# Changing a minibinder for a GxxExxY protein

The target is the GxxExxY protein from Flaviaesturariibacter flavus.

Target sequence: MDIEKIAADIVDAAITVHRALGPGLLESAYKLAFAREMELRGYKVDLEVPINYHYKGADLGKTYAMDVLINDLVPVEIKAADCFAPIHLAQTLTYLKLYDRRLGFLLNFNVVLMKEGIRRIVNNWHYQNAS

Starting binder sequence: SEVELVKKATKEMKQKVKEAHENGEKITPEEMKELLLNSGVKSPQGLIIVFIIVNLFVVEQNGEEVSEEEVLEFFDAADEALDEVENQ

The predicted pose of the binder on its target:
């Protein structure tokens, strides 16, 4: 699957949802609408995906849940708030690093223009483990 | 074992972060890099795990005092440490 096509669809889906619902709804409403829009575009969508620190057969602790995971590749965090919270950026980057993924998104629907609520998150370094 | 080395490094680094916080200090990205390089963990996979656990602990300890730019700087510092380990 072309990751840039997934990214383009995520952006377009976010804009579509924001246009349809407008601001002022609960975060959960935007999450469910975004998930549905991505499903209609043919993507596998998982919600509230738990992330554990797993290393060489050992569970090193519990972490958090990702709001949305597209095609088991692209994490998306959904917000309806005045600003992005640094913990959510850290959590998204943690997922990318832990699972050796390149791309994630933060989507804040509490905005006038949806393009200002979309943030692409990139992991530039990755470990290619042959084992 | 490497798993036990990762656990030990994580515990020691979290203690250092906690002590700094108790003294009113904030761990910097440069300090994070040095802690990772001095952890004794030599595999990139192990170092990623140590970093992830310790970094989220730092962000939770400091709450809103950690900016998004600082989060990005911590990840850049970790990438620098990973590059050094990979080149050895």
């Amino acid at each position: 699957m072309d990751i840039e096509k997934i990214a383009a669809d995520i952006v377009d889906a976010a804009i579509t949802v924001h246009r349809a619902l407008g601001p002022g709804l609960l975060e959960s409403a935007y999450k469910l609408a975004f998930a549905r829009e991505m499903e209609l575009r043919g993507y596998k969508v998982d919600l509230e995906v738990p992330i554990n620190y797993h290393y060489k057969g050992a569970d090193l602790g519990k972490t958090y849940a990702m709001d949305v995971l597209i095609n088991d590749l692209v994490p998306v965090e959904i917000k309806a708030a005045d600003c992005f919270a640094p913990i959510h950026l850290a959590q998204t980057l943690t997922y990318l690093k832990l699972y050796d993924r390149r791309l994630g998104f933060l989507l804040n629907f509490n905005v006038v223009l949806m393009k200002e609520g979309i943030r692409r998150i990139v992991n530039n370094w990755h470990y290619q483990n042959a084992s | 074992s490497e798993v036990e080395l990762v656990k030990k490094a994580t515990k020691e680094m979290k203690q250092k972060v906690k002590e700094a916080h108790e003294n009113g200090e904030k761990i910097t990205p440069e300090e994070m890099k040095e802690l990772l390089l001095n952890s004794g963990v030599k595999s990139p996979q192990g170092l990623i795990i140590v970093f992830i656990i310790v970094n989220l602990f730092v962000v939770e300890q400091n709450g809103e005092e950690v900016s998004e730019e600082e989060v990005l700087e911590f990840f850049d510092a970790a990438d620098e440490a990973l590059d050094e380990v990979e080149n050895q």

All structures and outcomes here are computed, and none is measured by experiment.

## 1. Binder positions 53 and 56

Is the variant with I to H at position 53 and L to Q at position 56 a stronger predicted binder than the starting design?

No, equivalent, so the start remains the running best. H53 keeps the isoleucine's contact with target Y53 and adds target L60, hydrogen bonding to its backbone. Q56 trades target A90 for Y64. These new contacts may offset the loss of hydrophobic surface.

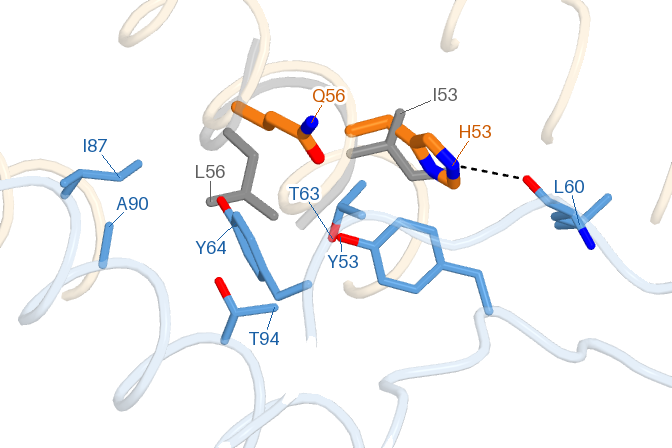
I to H at 53 and L to Q at 56 near target Y53, L60, Y64 and A90, with old side chains gray, new ones orange and target residues blue. Throughout, dashed lines are the polar contacts of just the one model drawn; only those that persist from model to model count as bonds in the text.

## 2. Binder positions 3, 52, 68 and 82

Keep, cut or indifferent: V to L at position 3, I to Q at 52, E to Y at 68 and L to F at 82?

Cut; predicted binding worsens sharply, and the binder cannot be placed reliably. The original residues meet target Y55 (V3), Y53, T94 and L98 (I52), P86, L89 and R119 (E68), and W125 (L82). Tyrosine cannot reproduce E68's salt bridge to R119, though no single change can be blamed.

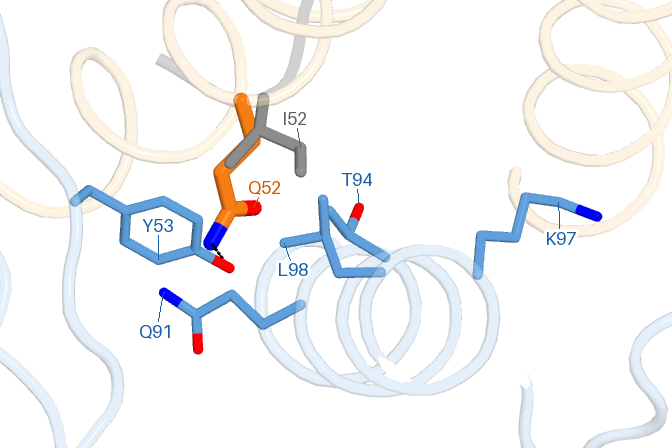
I to Q at 52, with target Y53, T94 and L98.

## 3. Binder positions 7 and 60

Do K to R at position 7 and E to Q at position 60 weaken or strengthen predicted binding?

Neither; it's steady, and the running best stands. R7 lies against target L60 as the lysine does, plausibly because both have long aliphatic stems. Binder residue 60 only grazes target I87, charged or not.

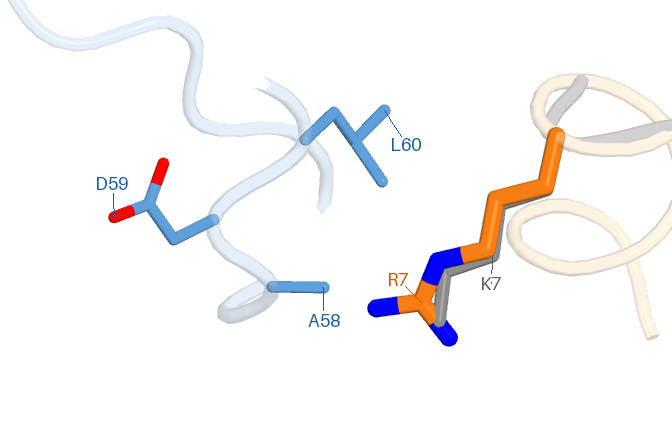
K to R at 7, with target A58, D59 and L60.

## 4. Binder positions 7 and 71

Is the variant with K to T at position 7 and V to A at position 71 a predicted improvement over the running best?

No, it's a large step backward. T7 hardly reaches target L60, and A71 only brushes target L89, where valine meets both L89 and A90. Binder S43 also loses its hydrogen bond to target Y55. Despite new contacts elsewhere, the shorter side chains probably leave hydrophobic surface poorly covered.

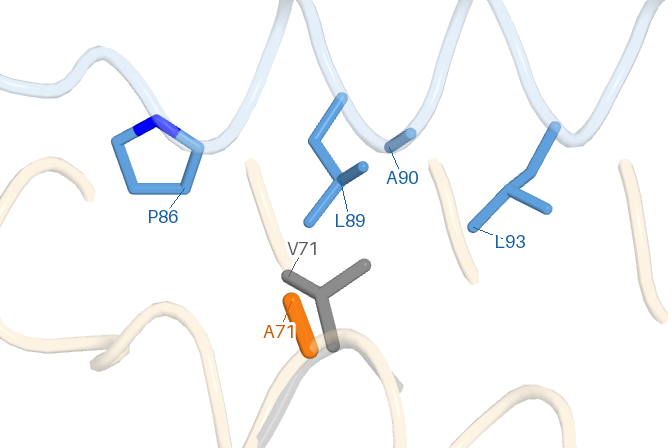
V to A at 71, with target P86, L89 and A90.

## 5. Binder positions 53 and 79

Can you tell whether I to F at position 53 with D to E at position 79 improves or worsens predicted binding?

Worsens it. F53 adds target L60 to its contact with target Y53. E79, however, shifts from target W125 to Y127 and lacks the aspartate's salt bridge to target K97. Binder I48 also leaves K97, and F75 leaves target T94. Keeping a charge does not guarantee keeping its partner.

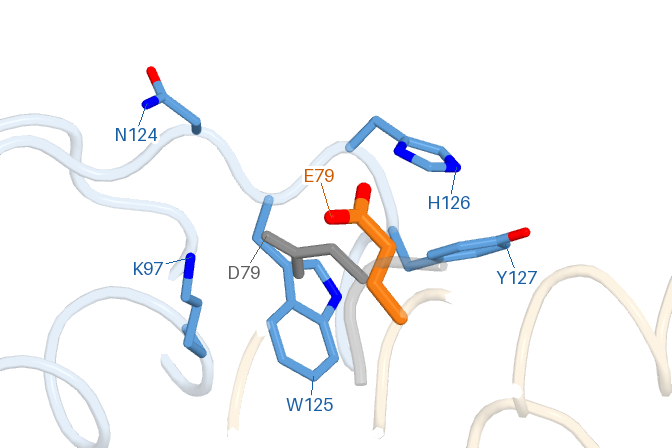
D to E at 79, with target K97, W125 and Y127.

## 6. Binder positions 2, 49, 67 and 75

By your best estimate, do E to M at position 2, I to L at 49, S to I at 67 and F to Y at 75 strengthen, weaken or preserve binding?

They weaken it greatly, by this prediction, and no trustworthy complex emerges. Originally, E2 forms a salt bridge with target K56, I49 meets target Y55, S67 skims target P86, and F75 rests against target L93, T94 and K97. Losing the charge or burying a hydroxyl could each be costly.

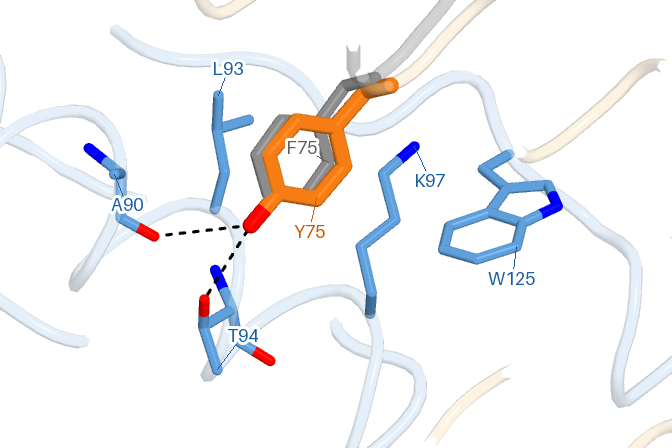
F to Y at 75, with target L93, T94 and K97.

## 7. Binder positions 2 and 48

Is the variant with E to L at position 2 and I to R at position 48 a stronger predicted binder than the running best?

No, much weaker. L2 still touches target Y55 but cannot make the glutamate's hydrogen bond to it or its salt bridge to target K56. R48 moves from target K97 to W125, perhaps repelled by the like charge. Binder V6 also loses Y55, and D83 its hydrogen bond to W125.

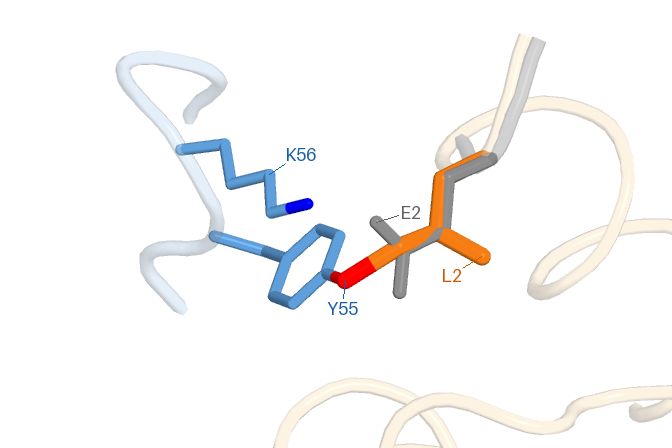
E to L at 2 near target Y55 and K56, with the old binder laid onto the new pose.

## 8. Binder positions 45, 53, 71 and 82

What is the call on Q to G at position 45, I to S at 53, V to F at 71 and L to M at 82: keep, cut or indifferent?

Cut; predicted binding falls steeply, leaving the binder's placement uncertain. G45 and S53 remove bulk that covers target Y55, Y127 and Y53, while F71 may crowd target L89 and A90. Methionine is a mild replacement for the leucine beside target W125. The individual effects cannot be separated.

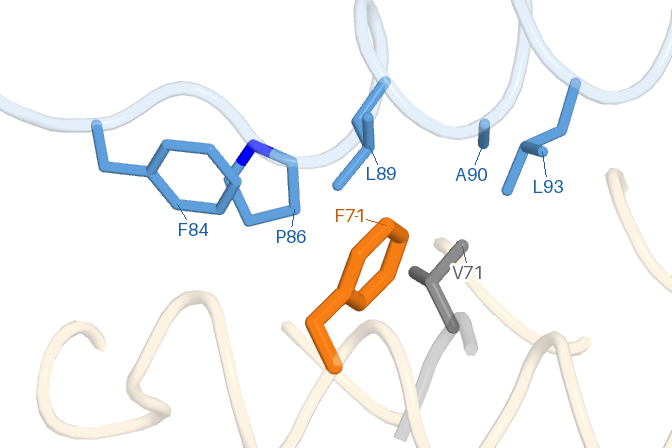
V to F at 71, with target P86, L89 and A90.

## 9. Binder positions 56 and 82

Do L to V at position 56 and L to W at position 82 weaken or strengthen predicted binding?

They weaken it. V56 meets target Y64 instead of A90, W82 retains the contact with target W125, and binder I48 loses target K97. Q56 makes the same switch without an overall penalty, so that alone is a poor explanation. Valine's weaker helix preference or tryptophan's bulk may matter.

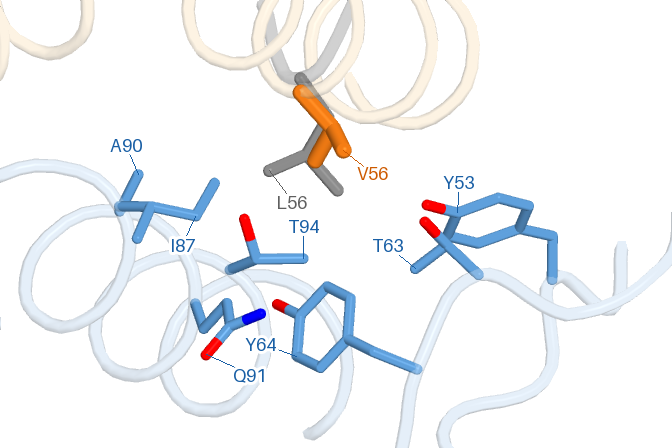
L to V at 56, with target Y64 and A90.

## 10. Binder positions 60 and 82

Is the variant with E to Q at position 60 and L to M at position 82 a predicted improvement over the running best?

No, it's on par and is not carried forward. Q60 gives up only a faint contact with target I87, and M82 sits against target W125 as leucine does. This suggests that M82 is not the main trouble in variant 8.

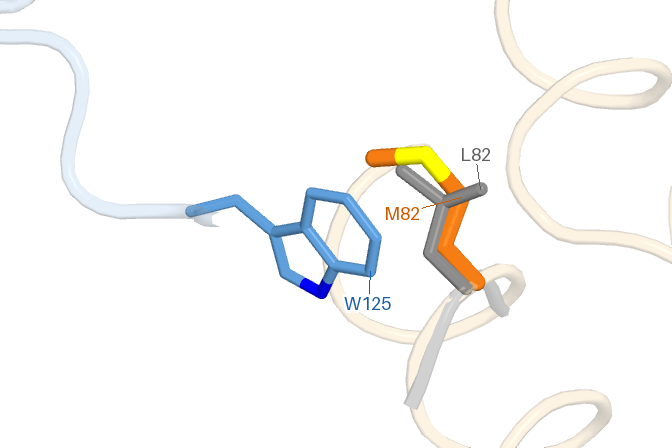
L to M at 82, with target W125.

## 11. Binder positions 6 and 48

Can you tell whether V to I at position 6 with I to Y at position 48 improves or worsens predicted binding?

Worsens it. Both keep their target partners, Y55 for I6 and K97 for Y48. The losses lie elsewhere: binder V3, P44 and F75 part from target Y55, Y127 and T94, respectively. The larger side chains may nudge the binder out of position.

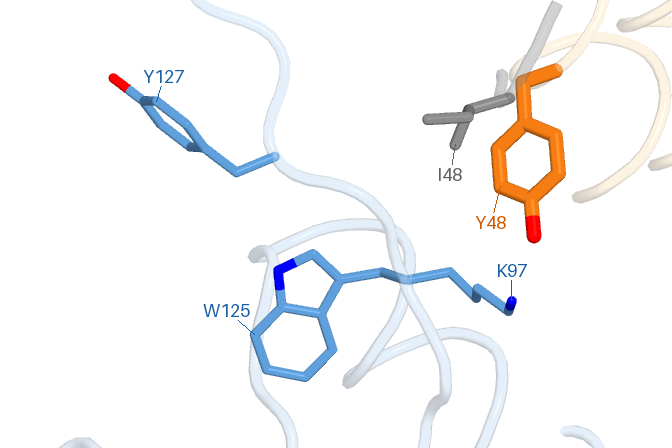
I to Y at 48, with target K97, W125 and Y127.

## 12. Binder positions 43 and 58

By your best estimate, do S to D at position 43 and V to L at position 58 strengthen, weaken or preserve binding?

They strengthen it, by this prediction, and the variant becomes the running best. D43, in a loop, keeps serine's hydrogen bond to target Y55 and also nestles against that residue; a carboxylate is a good acceptor for a tyrosine hydroxyl. Residue 58 has no lasting target contact before or after, but neighboring V59 and E60 gain contact with target A90 and I87. Either change could be responsible.

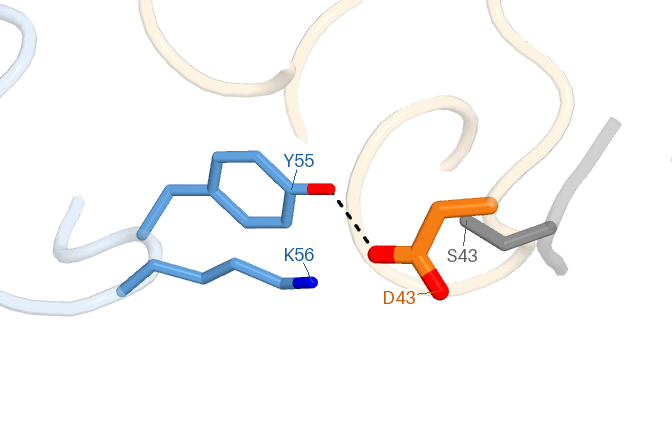
S to D at 43, with target Y55 and K56.

## 13. Binder positions 52 and 79

Is the variant with I to W at position 52 and D to I at position 79 a stronger predicted binder than the new running best?

No, far weaker, with no dependable binding arrangement. Tryptophan may be too large for the space I52 occupies among target Y53, T94 and L98. I79 puts a branched hydrophobic group where aspartate pairs with target K97.

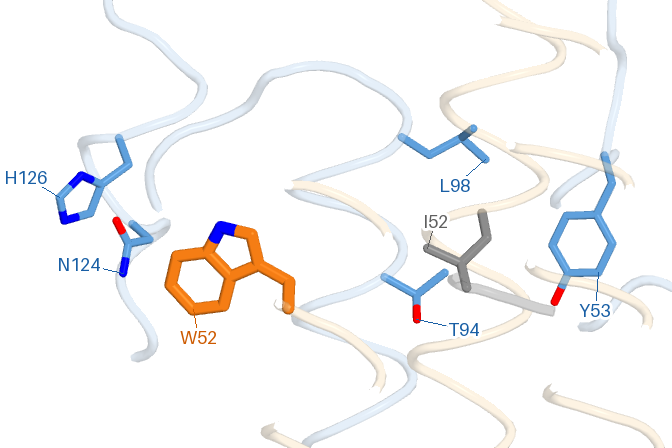
I to W at 52 near target Y53, T94 and L98, with the variant laid onto the earlier design's pose.

## 14. Binder positions 55, 56, 60 and 68

Keep, cut or indifferent: N to I at position 55, L to M at 56, E to K at 60 and E to D at 68?

Indifferent; predicted binding is flat, so the running best stays. I55 drops a marginal contact with target A90. M56 keeps target A90 and Q91, exchanging Y64 and T94 for I87. K60 still meets target I87 despite the reversed charge, and D68 preserves the salt bridge to target R119. The main interactions appear to survive.

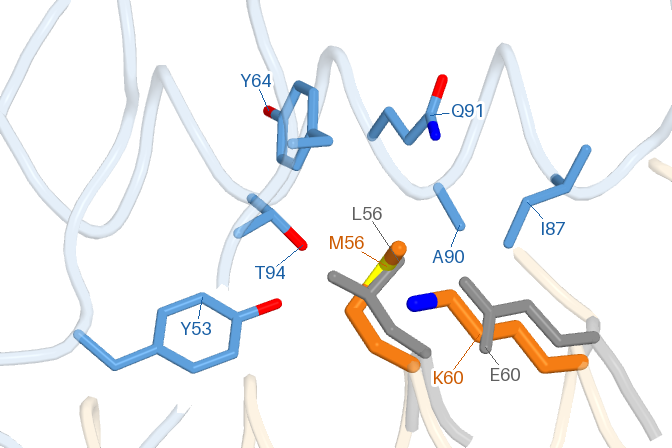
L to M at 56 and E to K at 60, with target Y64, I87, A90 and Q91.

## 15. Binder positions 48 and 82

Do I to M at position 48 and L to K at position 82 weaken or strengthen predicted binding?

Neither; it holds steady, and neither change is adopted. In this running best, I48 only grazes target Y127, and M48 similarly grazes target K97. Residue 82 stays clear of the target as leucine or lysine, so little seems to be at stake.

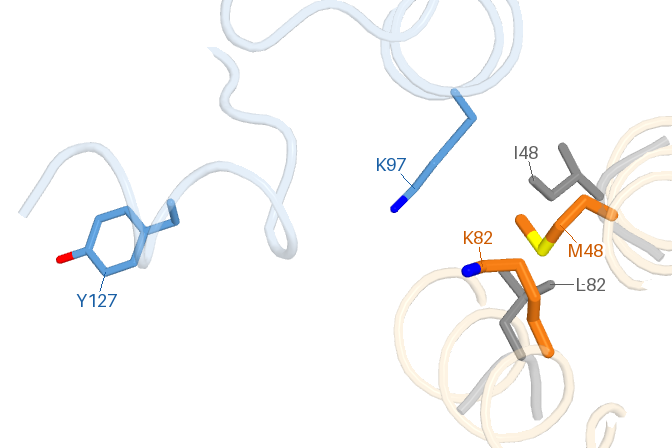
I to M at 48 and L to K at 82, with target K97 and Y127.

## 16. Binder positions 7, 53, 79 and 86

Is the variant with K to W at position 7, I to F at 53, D to A at 79 and E to D at 86 a predicted improvement over the running best?

No, it's a step backward. W7 keeps target L60, F53 extends from target Y53 to L60 and T63, and D86 settles closer to target Y127. A79 meets target W125 but forfeits the K97 salt bridge, while binder L56 loses target T94 and E60 loses I87. Both F53 variants fare worse, though both also alter position 79.

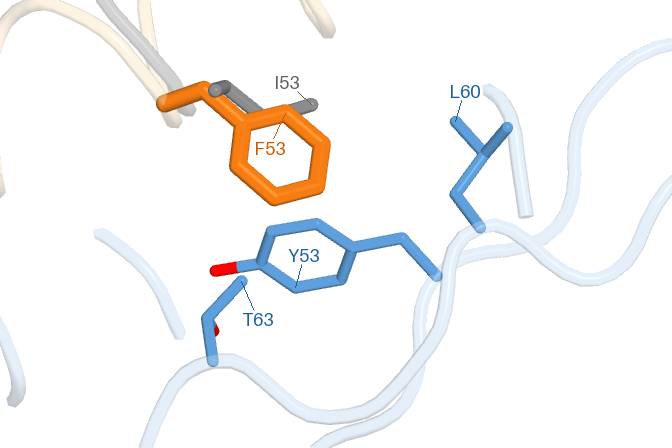
I to F at 53, with target Y53, L60 and T63.

## 17. Binder positions 44, 45, 52 and 79

Can you tell whether P to K at position 44, Q to L at 45, I to S at 52 and D to G at 79 improve or worsen predicted binding?

They improve it, making this the running best. K44 hydrogen bonds to the backbone of target H126, where proline has no stable contact. L45 lies against target Y55 and Y127, replacing glutamine's light touch on Y55 and L98. S52 keeps only target Y53, and G79 gives up the K97 salt bridge and just brushes target W125. Meanwhile, binder I48 gains target L98 and W125, and I49 gains target Y53. The smaller residues may let the helices settle closer, though no change is tested alone.

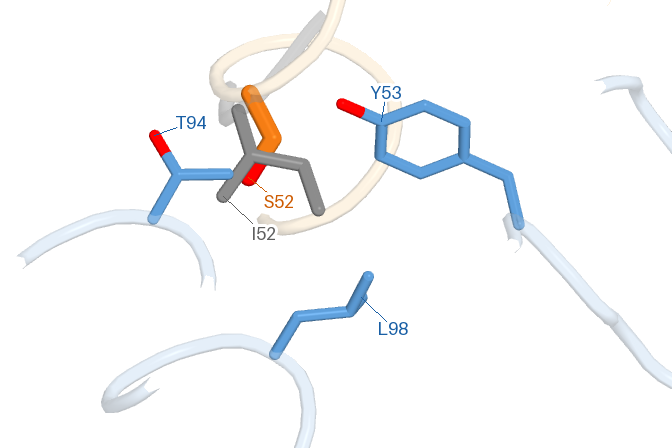
I to S at 52, with target Y53, T94 and L98.

## What the predictions favor

Variant 17 is the best overall, with a confidently modelled interface and far better predicted binding than the start. It carries D43 and L58 from variant 12, plus K44, L45, S52 and G79.

Final binder sequence: SEVELVKKATKEMKQKVKEAHENGEKITPEEMKELLLNSGVKDKLGLIIVFSIVNLFLVEQNGEEVSEEEVLEFFDAAGEALDEVENQ

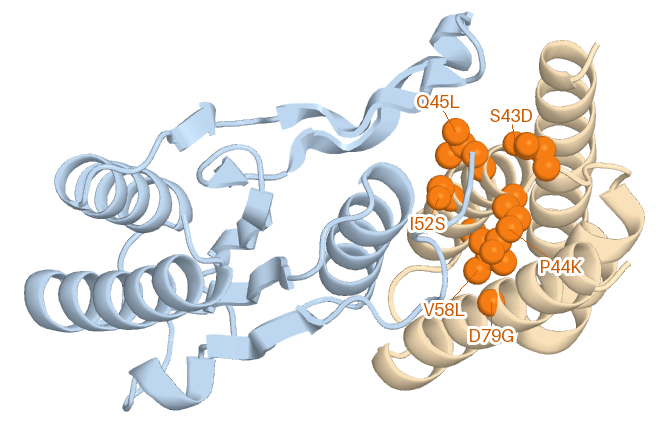
The whole final complex, with the target pale blue, the binder pale orange and side chains that differ from the start as orange spheres.

The predictions favor covering target Y55 and Y53 with aliphatic side chains, supplied by binder V3, V6, L45, I49 and I53, while D43 accepts a hydrogen bond from Y55. The target helix spanning P86 to L98 suits hydrophobic partners: binder I48, L56, V59, V71, L72 and F75. Binder I48 and F75 also meet target W125, and K44 bonds to the neighboring backbone.

Acidic residues at binder positions 2 and 68 pair with target K56 and R119, and every variant removing either charge fares much worse, always alongside other changes. Lysine or arginine suits position 7, beside target L60. The salt bridge to target K97 is dispensable in the final combination, and positions 60 and 82 tolerate several substitutions.

With the same caution about combined changes, the predictions argue against tryptophan or glutamine at binder position 52, arginine or tyrosine at 48, phenylalanine at 53, and either shrinking V71 to alanine or enlarging it to phenylalanine.